# Tuning a helical minibinder against a TetR-type protein

The target is an HTH tetR-type domain-containing protein from Actinomycetes, and the sequence here may be just one domain of it. The binding site runs across several helices and their connecting loops, mixing greasy patches with charged side chains.

Target sequence: MEIAEEAVRLFAAKGVAAVTAEDIASAAGVSTRTLWRYFRSKEECVRPLLTTGLELLTEHLRDCRGDHEPLAEAILSIRFDDETSPRVRALRDLLRLGRDEPGLRAVWLEAHYDAEAAFAAVIAERTGRPSGDLAVRVEAGVLNTAMRIAVEDWALRPDRPSGPSFAETVTRALRMIDVVERR

Starting binder: MSRAERFREKMRRNSLGPNLFPIMALLEARGDPASRELIRRLSEAYDEFHRELRRAMREDDEDDRRRR

Structure prediction before any mutation:
């Protein structure tokens, strides 16, 4: 199990206050000294869960048109159970803990702050404009915020077999952007 | 640059990270072969990053033991 997933698991089981850096280091099979080389706090140990928005994803978004039709197909698709993935469970637990844990919430929000720049770079390339352009930055912020809110909405709702899927929630949030932008 | 500095920089610059999850969910819902292949590649890159991080941390521990 990955160090970020172990950290979230420990936080969920014991509460953030009761978990020590030594607990996380032991679960990860490393020394506490090495843990502190990589992470500034015990809460920051969850950051690797949130940092793998790789070159492949960026390249895909540069080629993607963001068409409504693919999102509509996602709404009609058979519900998949993404809650069984250890990393998806860890993400959901992280967000639920963040309601009452400012340190974990800060990690989550900072990761989105960093991600916004990546969206701006993609939009700039697709439109032939500078990534520092105000309109490009605003578009990036709107997209990033819609996705963040969709993940939060999905993570914080009660578990229900008949509730909307993760994909359905993301699709709905993105459709709200299109409605506002068209108007 | 130390291993730790490299990974802290990667975590900062690797940059659509929290958006990986909702994007993979949309790709899964599409279900076409190209989307499935992209999910596989993204999942493997995620797993490889975490394997590399764990290896780097263990190597730092080994280096510390050799020095002392």
């Amino acid at each position: 199990m990955e160090i970020a997933e172990e950290a979230v698991r420990l936080f969920a089981a014991k509460g953030v206050a009761a978990v020590t850096a030594e607990d996380i280091a032991s679960a990860a099979g490393v020394s506490t000294r090495t843990l502190w080389r990589y992470f500034r706090s015990k809460e920051e140990c969850v950051r690797p869960l949130l940092t793998t928005g790789l070159e492949l994803l960026t390249e895909h978004l540069r080629d993607c048109r963001g068409d409504h039709e693919p999102l509509a197909e996602a709404i009609l698709s058979i519900r998949f159970d993404d809650e069984t993935s250890p990393r998806v469970r860890a993400l959901r637990d992280l967000l639920r803990l963040g309601r009452d844990e400012p340190g974990l919430r800060a990690v989550w929000l900072e990761a989105h702050y960093d991600a916004e720049a990546a969206f701006a770079a993609v939009i700039a390339e697709r439109t032939g404009r500078p990534s520092g352009d105000l309109a490009v930055r605003v578009e990036a912020g709107v997209l990033n915020t819609a996705m963040r809110i969709a993940v939060e909405d999905w993570a914080l709702r009660p578990d229900r077999p008949s509730g909307p899927s993760f994909a359905e929630t993301v699709t709905r949030a993105l459709r709200m952007i299109d409605v506002v932008e068209r108007r | 640059m130390s291993r730790a500095e490299r990974f802290r920089e990667k975590m900062r610059r690797n940059s659509l990270g929290p958006n990986l999850f909702p994007i993979m969910a949309l790709l899964e819902a599409r279900g076409d072969p190209a989307s499935r292949e992209l999910i596989r590649r993204l999942s493997e890159a995620y797993d490889e990053f975490h394997r590399e991080l764990r290896r780097a941390m263990r190597e730092d521990d080994e280096d510390d033991r050799r020095r002392r």

The binder has 68 residues in three helices. Its first and third helices flank the target's Tyr38, while its first loop and second helix reach a largely hydrophobic region around the target's Trp108, Met147 and Phe166.

Every structure and outcome here is a computer prediction, not a laboratory measurement. Each mutant alters the binder and is compared with the baseline, the best design up to that point.

## Pro18→Ala

With Pro18→Ala, the modelled interface improves. The proline, at the start of the second helix, lies against the target's Leu50, Trp108, Ala111 and His112. Alanine keeps Trp108, reaches Leu91 and Val151, and makes a backbone hydrogen bond to His112. Losing the ring frees a backbone NH and may let the helix settle more closely. This mutant becomes the baseline.

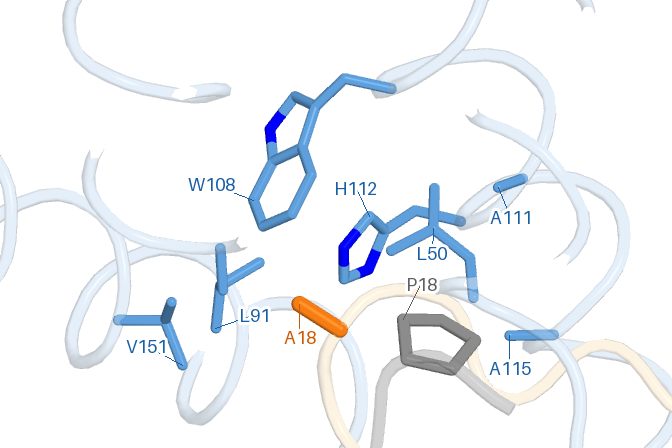
Pro18→Ala near Trp108, His112 and Val151, with the old side chain gray, the new one orange and target residues blue. The close-ups each come from a single predicted structure, whose polar contacts are dashed; a bond that most other predictions lack is treated as absent in the text.

## His50→Asn/Arg54→Leu

His50→Asn/Arg54→Leu is predicted to strengthen binding. Both sit on the third helix, facing the target's N-terminus. His50 touches the target's Glu2 and Pro48, whereas Asn50 hydrogen-bonds to Glu2. Leu54 gives up arginine's salt bridge with Glu2 and rests against the target's Met1. A polar partner for the glutamate and a greasy one for the methionine make chemical sense, though neither is tested alone. Both are carried forward.

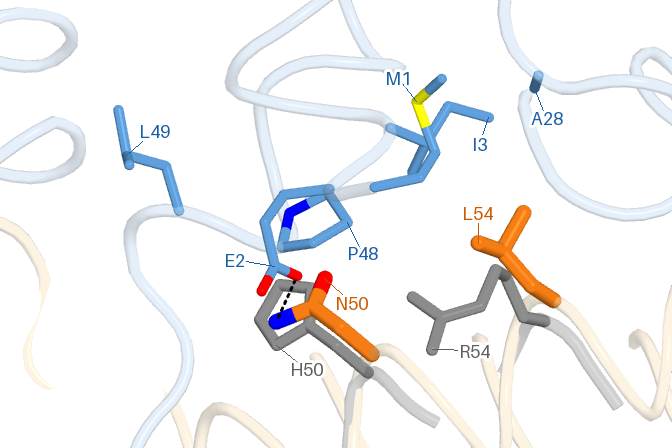
His50→Asn/Arg54→Leu beside the target's Met1, Glu2 and Pro48.

## Met11→Gln/Ala29→Ile/Leu53→Trp

The modelled interface deteriorates sharply with Met11→Gln/Ala29→Ile/Leu53→Trp. Met11, in the first helix, lies against the target's Phe39, Arg47 and Pro48; glutamine keeps only Arg47 and picks up Thr51. Ile29 trades the target's Ile75 and Ile78 for Ala74, while Trp53 adds Phe39 to leucine's contacts. A polar amide beside a bulky new ring may suit this greasy patch poorly, but the blame cannot be divided.

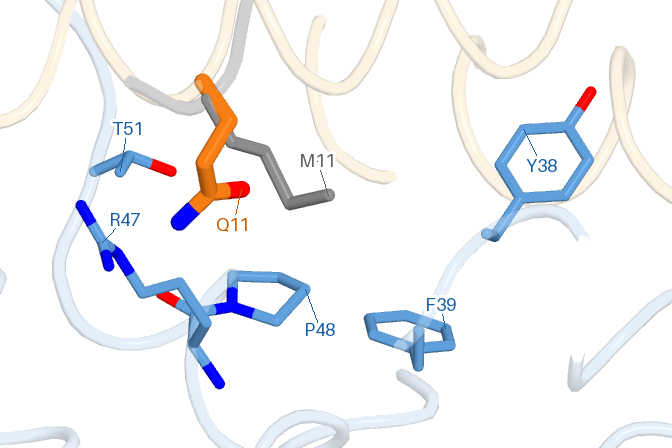
Met11→Gln among the target's Phe39, Arg47, Pro48 and Thr51.

## Leu42→Pro/Arg58→Asn

Leu42→Pro/Arg58→Asn is expected to weaken binding. Leu42 sits against the target's Gly53, and proline only grazes that area. Asn58 loses arginine's hydrogen bond to the backbone of the target's Ala28. Proline also tends to kink a helix, here the third, so either mutation could be responsible. The baseline stays.

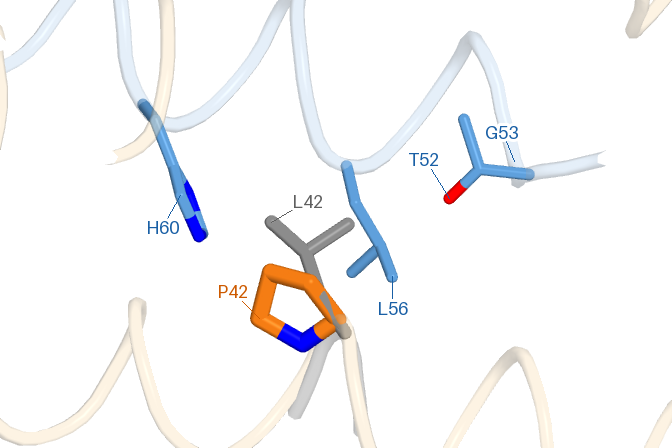
Leu42→Pro facing the target's Thr52, Gly53, Leu56 and His60.

## Arg12→Tyr/Leu38→Phe

For Arg12→Tyr/Leu38→Phe, predicted binding is much weaker. In the first helix, Arg12 lies against the target's Asp114, while tyrosine instead hydrogen-bonds to the target's Arg40 and Glu44. In the third, Phe38 keeps leucine's contacts with the target's Leu56 and His60 and adds Leu57. These gains do not explain the drop, though the binder's Leu16 and Leu20 both lose the target's Thr52.

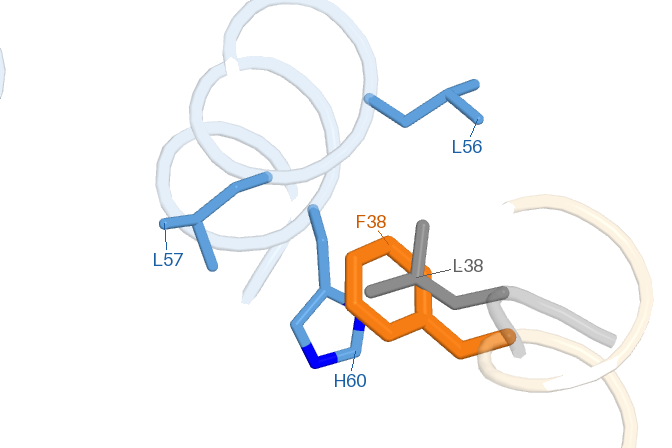
Leu38→Phe against the target's Leu56, Leu57 and His60.

## Arg8→Glu/Asn14→Asp

Arg8→Glu/Asn14→Asp makes the modelled interface deteriorate. Arg8 hydrogen-bonds to the backbone of the target's Arg37 and leans on Tyr38, but glutamate finds no lasting partner. In the loop, Asp14 stays near the target's Thr52 and Leu54 without asparagine's hydrogen bonds to their backbone. Both mutations replace a side chain that can donate hydrogen bonds with one that normally only accepts them, a plausible cost.

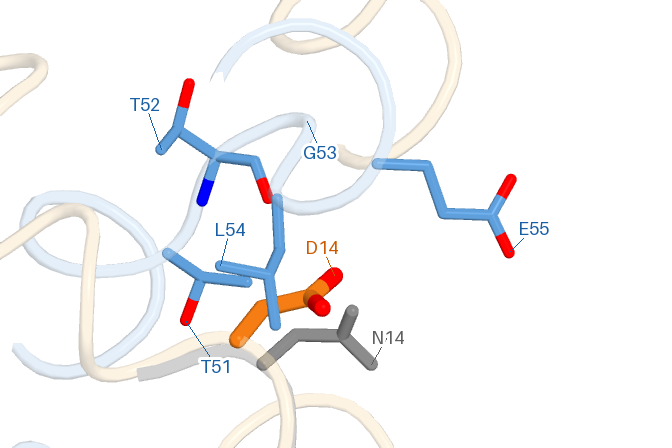
Asn14→Asp alongside the target's Thr52, Gly53 and Leu54.

## Ser15→Asn

On its own, Ser15→Asn is predicted to weaken binding. This loop serine hydrogen-bonds to the target's Arg47 and the backbone of Ala111. Asparagine retains the Ala111 bond and touches Thr51, but lets go of Arg47. The binder's Leu16 and Leu20 also leave the target's Thr52, suggesting that in this setting the larger side chain nudges the loop.

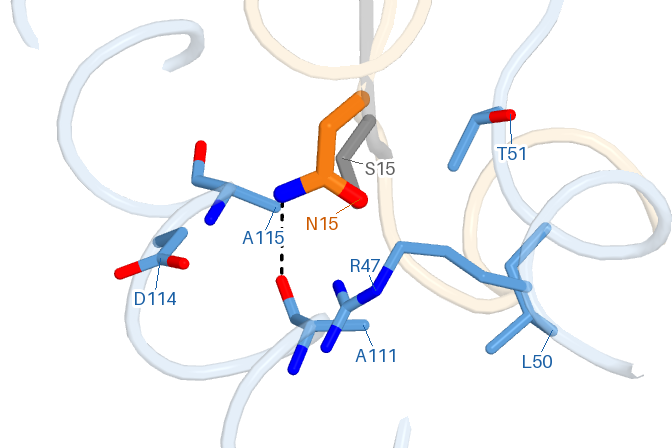
Ser15→Asn near the target's Arg47, Thr51 and Ala111.

## Ala56→Leu

The modelled interface also deteriorates with Ala56→Leu. This third-helix position keeps its backbone hydrogen bond to the target's Tyr38, and leucine adds side-chain contact with the same residue. Nothing obvious is lost, so the contacts leave the result unexplained.

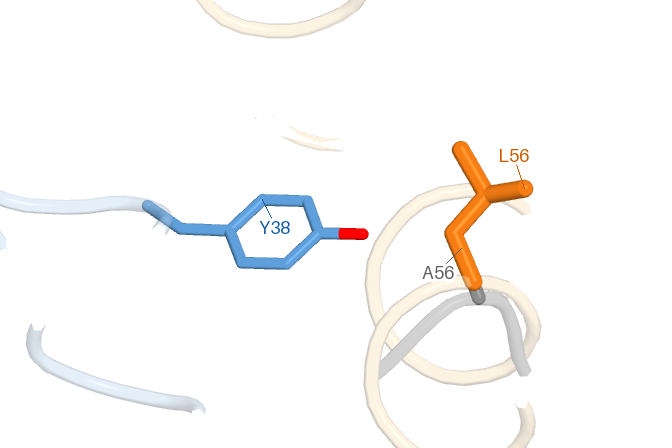
Ala56→Leu next to the target's Tyr38.

## Ala25→Gln/Arg58→Gly

Ala25→Gln/Arg58→Gly is predicted to weaken binding greatly, and the binder no longer has a reliable modelled position. In the baseline, Ala25 of the second helix meets the target's Phe166, and Arg58 bonds to the backbone of the target's Ala28. Glutamine may be too long and polar for its spot, and glycine may loosen the third helix, but there are no trustworthy contacts to check either idea.

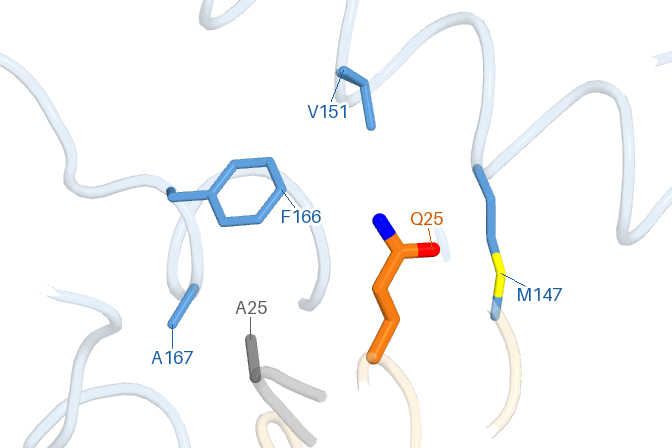
Ala25→Gln, laid onto the baseline's pose, near the target's Met147, Val151 and Phe166.

## Ala4→Pro/Ala18→Pro

With Ala4→Pro/Ala18→Pro, the modelled interface deteriorates. Pro4, early in the first helix, touches the target's Arg37 and Tyr38 just as alanine does. Pro18 still meets the target's Trp108 and His112, but loses Val151 and the backbone hydrogen bond to His112. That agrees with the earlier preference for alanine at 18, although Pro4 may contribute too.

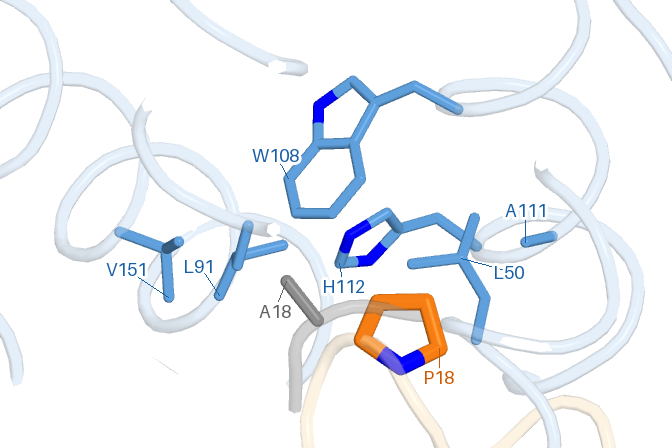
Ala18→Pro among the target's Trp108, His112 and Val151.

## Arg8→Pro

Predicted binding weakens with Arg8→Pro. Proline cannot supply arginine's hydrogen bond to the backbone of the target's Arg37, and it only brushes Tyr38. It may distort the first helix as well. Since glutamate also loses these contacts, arginine's long reach and donor groups probably matter here.

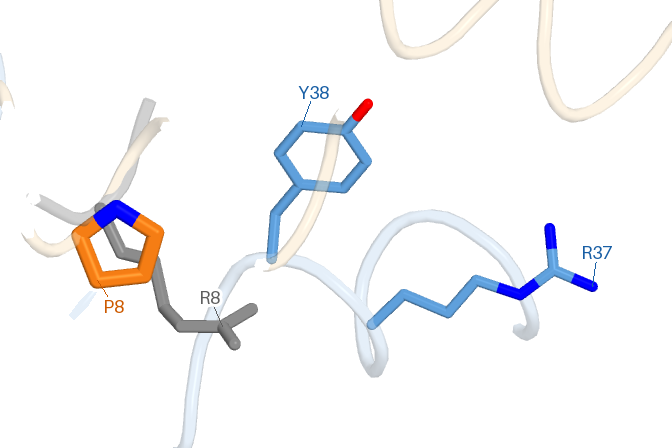
Arg8→Pro opposite the target's Arg37 and Tyr38.

## Leu53→Tyr

Leu53→Tyr is expected to weaken binding. Leucine, on the third helix, fits against the target's Tyr38 and Pro48, while tyrosine keeps Pro48 and exchanges Tyr38 for Ile3. The binder's Arg8 also loses Tyr38, as it does in the Trp53 mutant, hinting that a large ring disturbs this shared patch.

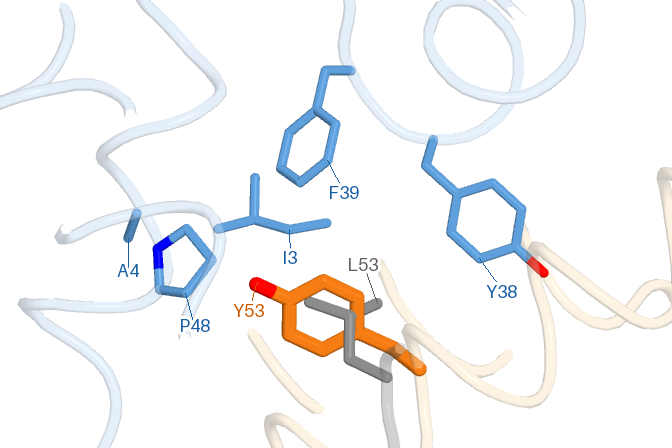
Leu53→Tyr among the target's Ile3, Tyr38 and Pro48.

## Gly17→Lys/Ala34→Gln

The modelled interface deteriorates heavily under Gly17→Lys/Ala34→Gln. Position 34, in the third helix, only skims the target's His60 either way. Lys17 presses against the target's His112 and Ala115, which the loop glycine merely brushes. Next door, the binder's Ala18 loses His112 and Val151, and its Asn19 loses a hydrogen bond to the target's Asn144. Crowding by lysine is the likelier cause, though it is not isolated.

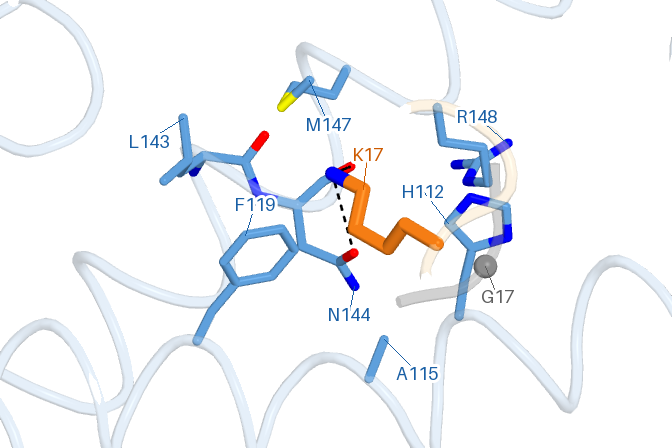
Gly17→Lys near the target's His112, Ala115 and Asn144.

## Leu53→Val/Leu54→Tyr

Leu53→Val/Leu54→Tyr is predicted to weaken binding. The shorter valine hardly reaches the target's Tyr38 and loses Pro48. Tyr54 leaves the target's Met1 and hydrogen-bonds to the backbone of Ala28, while the binder's Arg58 loses its bond there. The pair gives up hydrophobic packing and, in effect, just swaps one hydrogen bond for another.

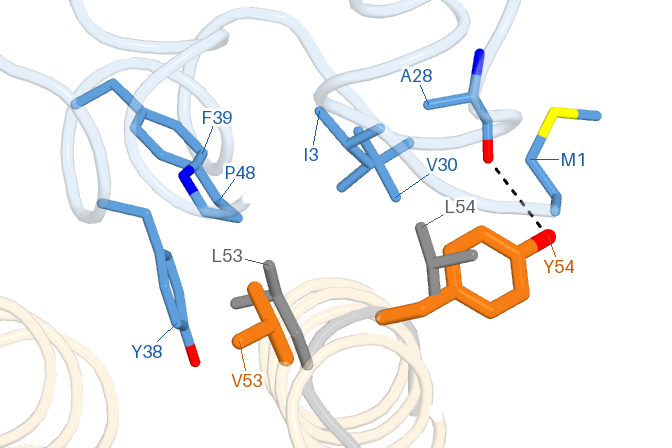
Leu53→Val/Leu54→Tyr near the target's Met1, Ala28, Tyr38 and Pro48.

## Arg3→Glu/Asn14→Ser/Phe49→Glu

A large fall in predicted binding follows Arg3→Glu/Asn14→Ser/Phe49→Glu. Position 3 is marginal to the interface before and after. Ser14 loses the loop's hydrogen bonds to the target's Thr52 and Leu54. Phe49, on the third helix, covers the target's Pro48 and Thr51, whereas glutamate touches only Thr52. Putting a charge where an aromatic ring sits could be costly, as could loosening the loop.

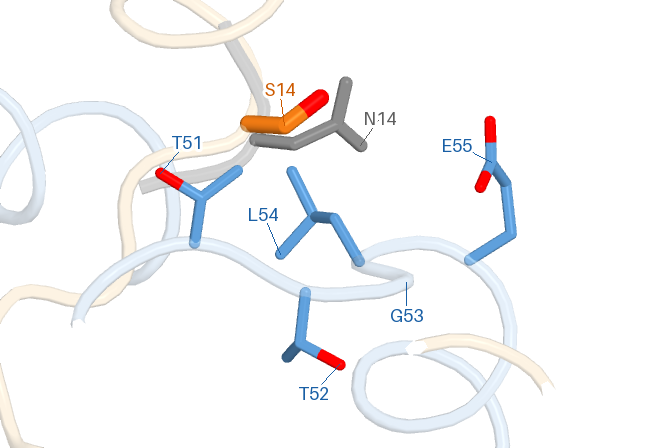
Asn14→Ser beside the target's Thr51, Thr52 and Leu54.

## Ser15→Pro

Ser15→Pro leads the modelled interface to deteriorate. Proline rests on the target's Asp114 and Ala115, but has no polar side chain to maintain serine's bonds to Arg47 and Ala111. The binder's Ala18 also loses the target's His112 and Val151, so the rigid ring may reshape the loop.

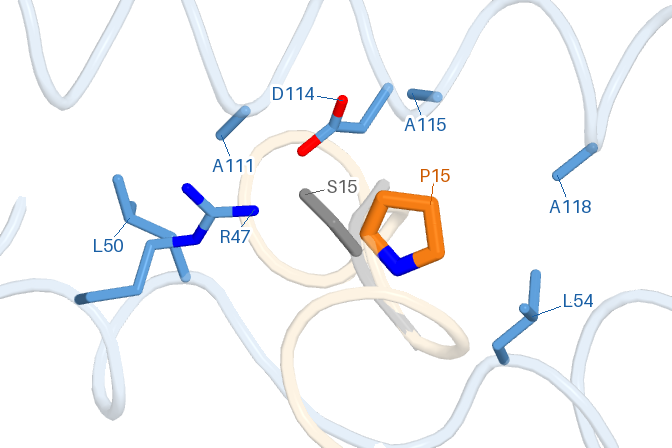
Ser15→Pro near the target's Arg47, Ala111, Asp114 and Ala115.

## Phe7→Tyr/Met24→Trp

Binding is predicted to weaken with Phe7→Tyr/Met24→Trp. Either ring at position 7, in the first helix, meets the target's Tyr38, and neither residue at 24, in the second, holds a persistent target contact. The binder's Leu26 loses the target's Val170, but the contacts offer no clear explanation.

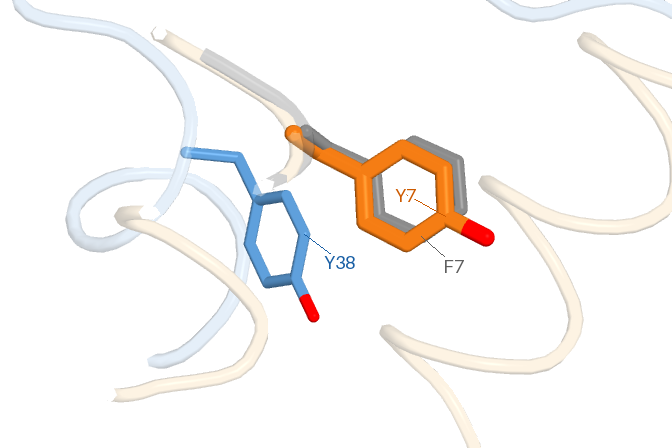
Phe7→Tyr against the target's Tyr38.

## Ser15→Asn/Asn19→Gly/Leu26→His

With Ser15→Asn/Asn19→Gly/Leu26→His, the modelled interface improves. Asn15 loses the target's Arg47, keeps the Ala111 backbone bond and touches Ala115. On the second helix, Gly19 gives up the hydrogen bond to the target's Asn144 and most contact with Phe119 and Met147. His26 leaves the target's Ile75, Val170 and Leu174 to lie against Ala74 and Ile78, hydrogen-bonding to the Ala74 backbone.

Ser15→Asn is unfavorable alone, so the gain presumably comes from the other mutations or the combination. Perhaps glycine makes room for the helix to shift while histidine secures its far end. All three are kept.

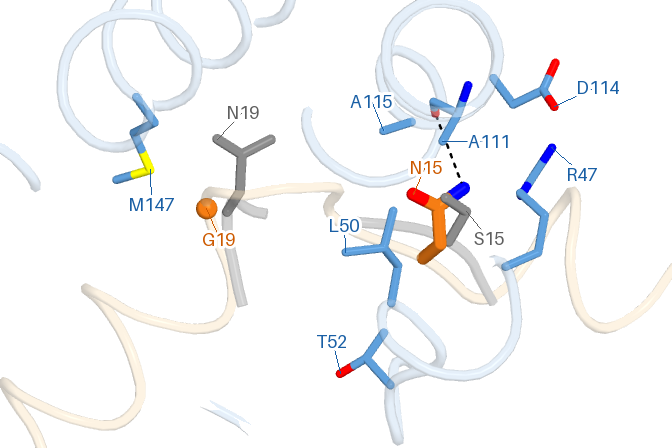
Ser15→Asn/Asn19→Gly near the target's Arg47, Ala111, Ala115 and Met147.

## What the target wants from a binder

The best design overall carries Ser15→Asn/Pro18→Ala/Asn19→Gly/Leu26→His/His50→Asn/Arg54→Leu. Its modelled interface is confidently placed and greatly improved over the starting one.

Final binder: MSRAERFREKMRRNNLGAGLFPIMAHLEARGDPASRELIRRLSEAYDEFNRELLRAMREDDEDDRRRR

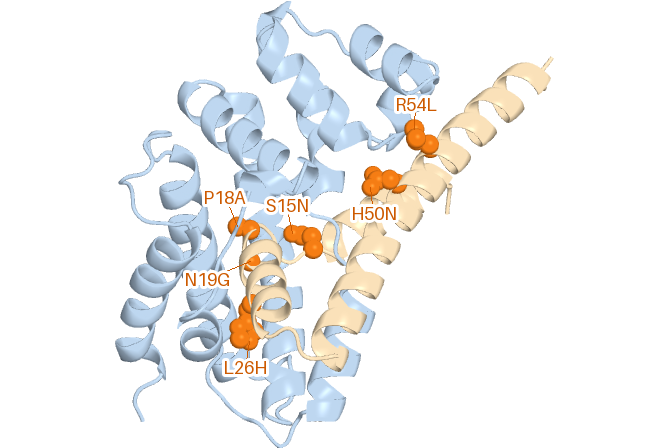
The final complex, with the target pale blue, the binder pale orange and side chains that differ from the start as orange spheres.

Around the target's Tyr38 and Pro48, the predictions favor hydrophobic binder residues of the right size: Phe7, Met11, Phe49, Leu53 and Met57, with a small Ala56. The binder's Arg8 and Arg58 donate hydrogen bonds to the target backbone, and its Asn50 and Leu54 meet the target's Glu2 and Met1. Never mutated, the binder's Asp60, Asp61 and Asp64 supply polar contacts along the target's Ser31 to Tyr38 stretch.

Near the target's Trp108 and His112, the predictions favor small residues at binder positions 17 to 19, with alanine at 18 the best supported. Binder positions 14 and 15 suit polar residues that bond to the target backbone. Leu16, Phe21, Pro22 and Ala25 provide the binder's hydrophobic packing here, and its His26 adds a hydrogen bond at the edge.

The predictions argue against new prolines in the binder's first loop or mid-helix, acidic replacements at 8, 14 or 49, and extra bulk at 17, 25, 53 or 56, though several of these appear only in combinations. Above all, they favor preserving the fit of neighboring residues over simply adding contacts.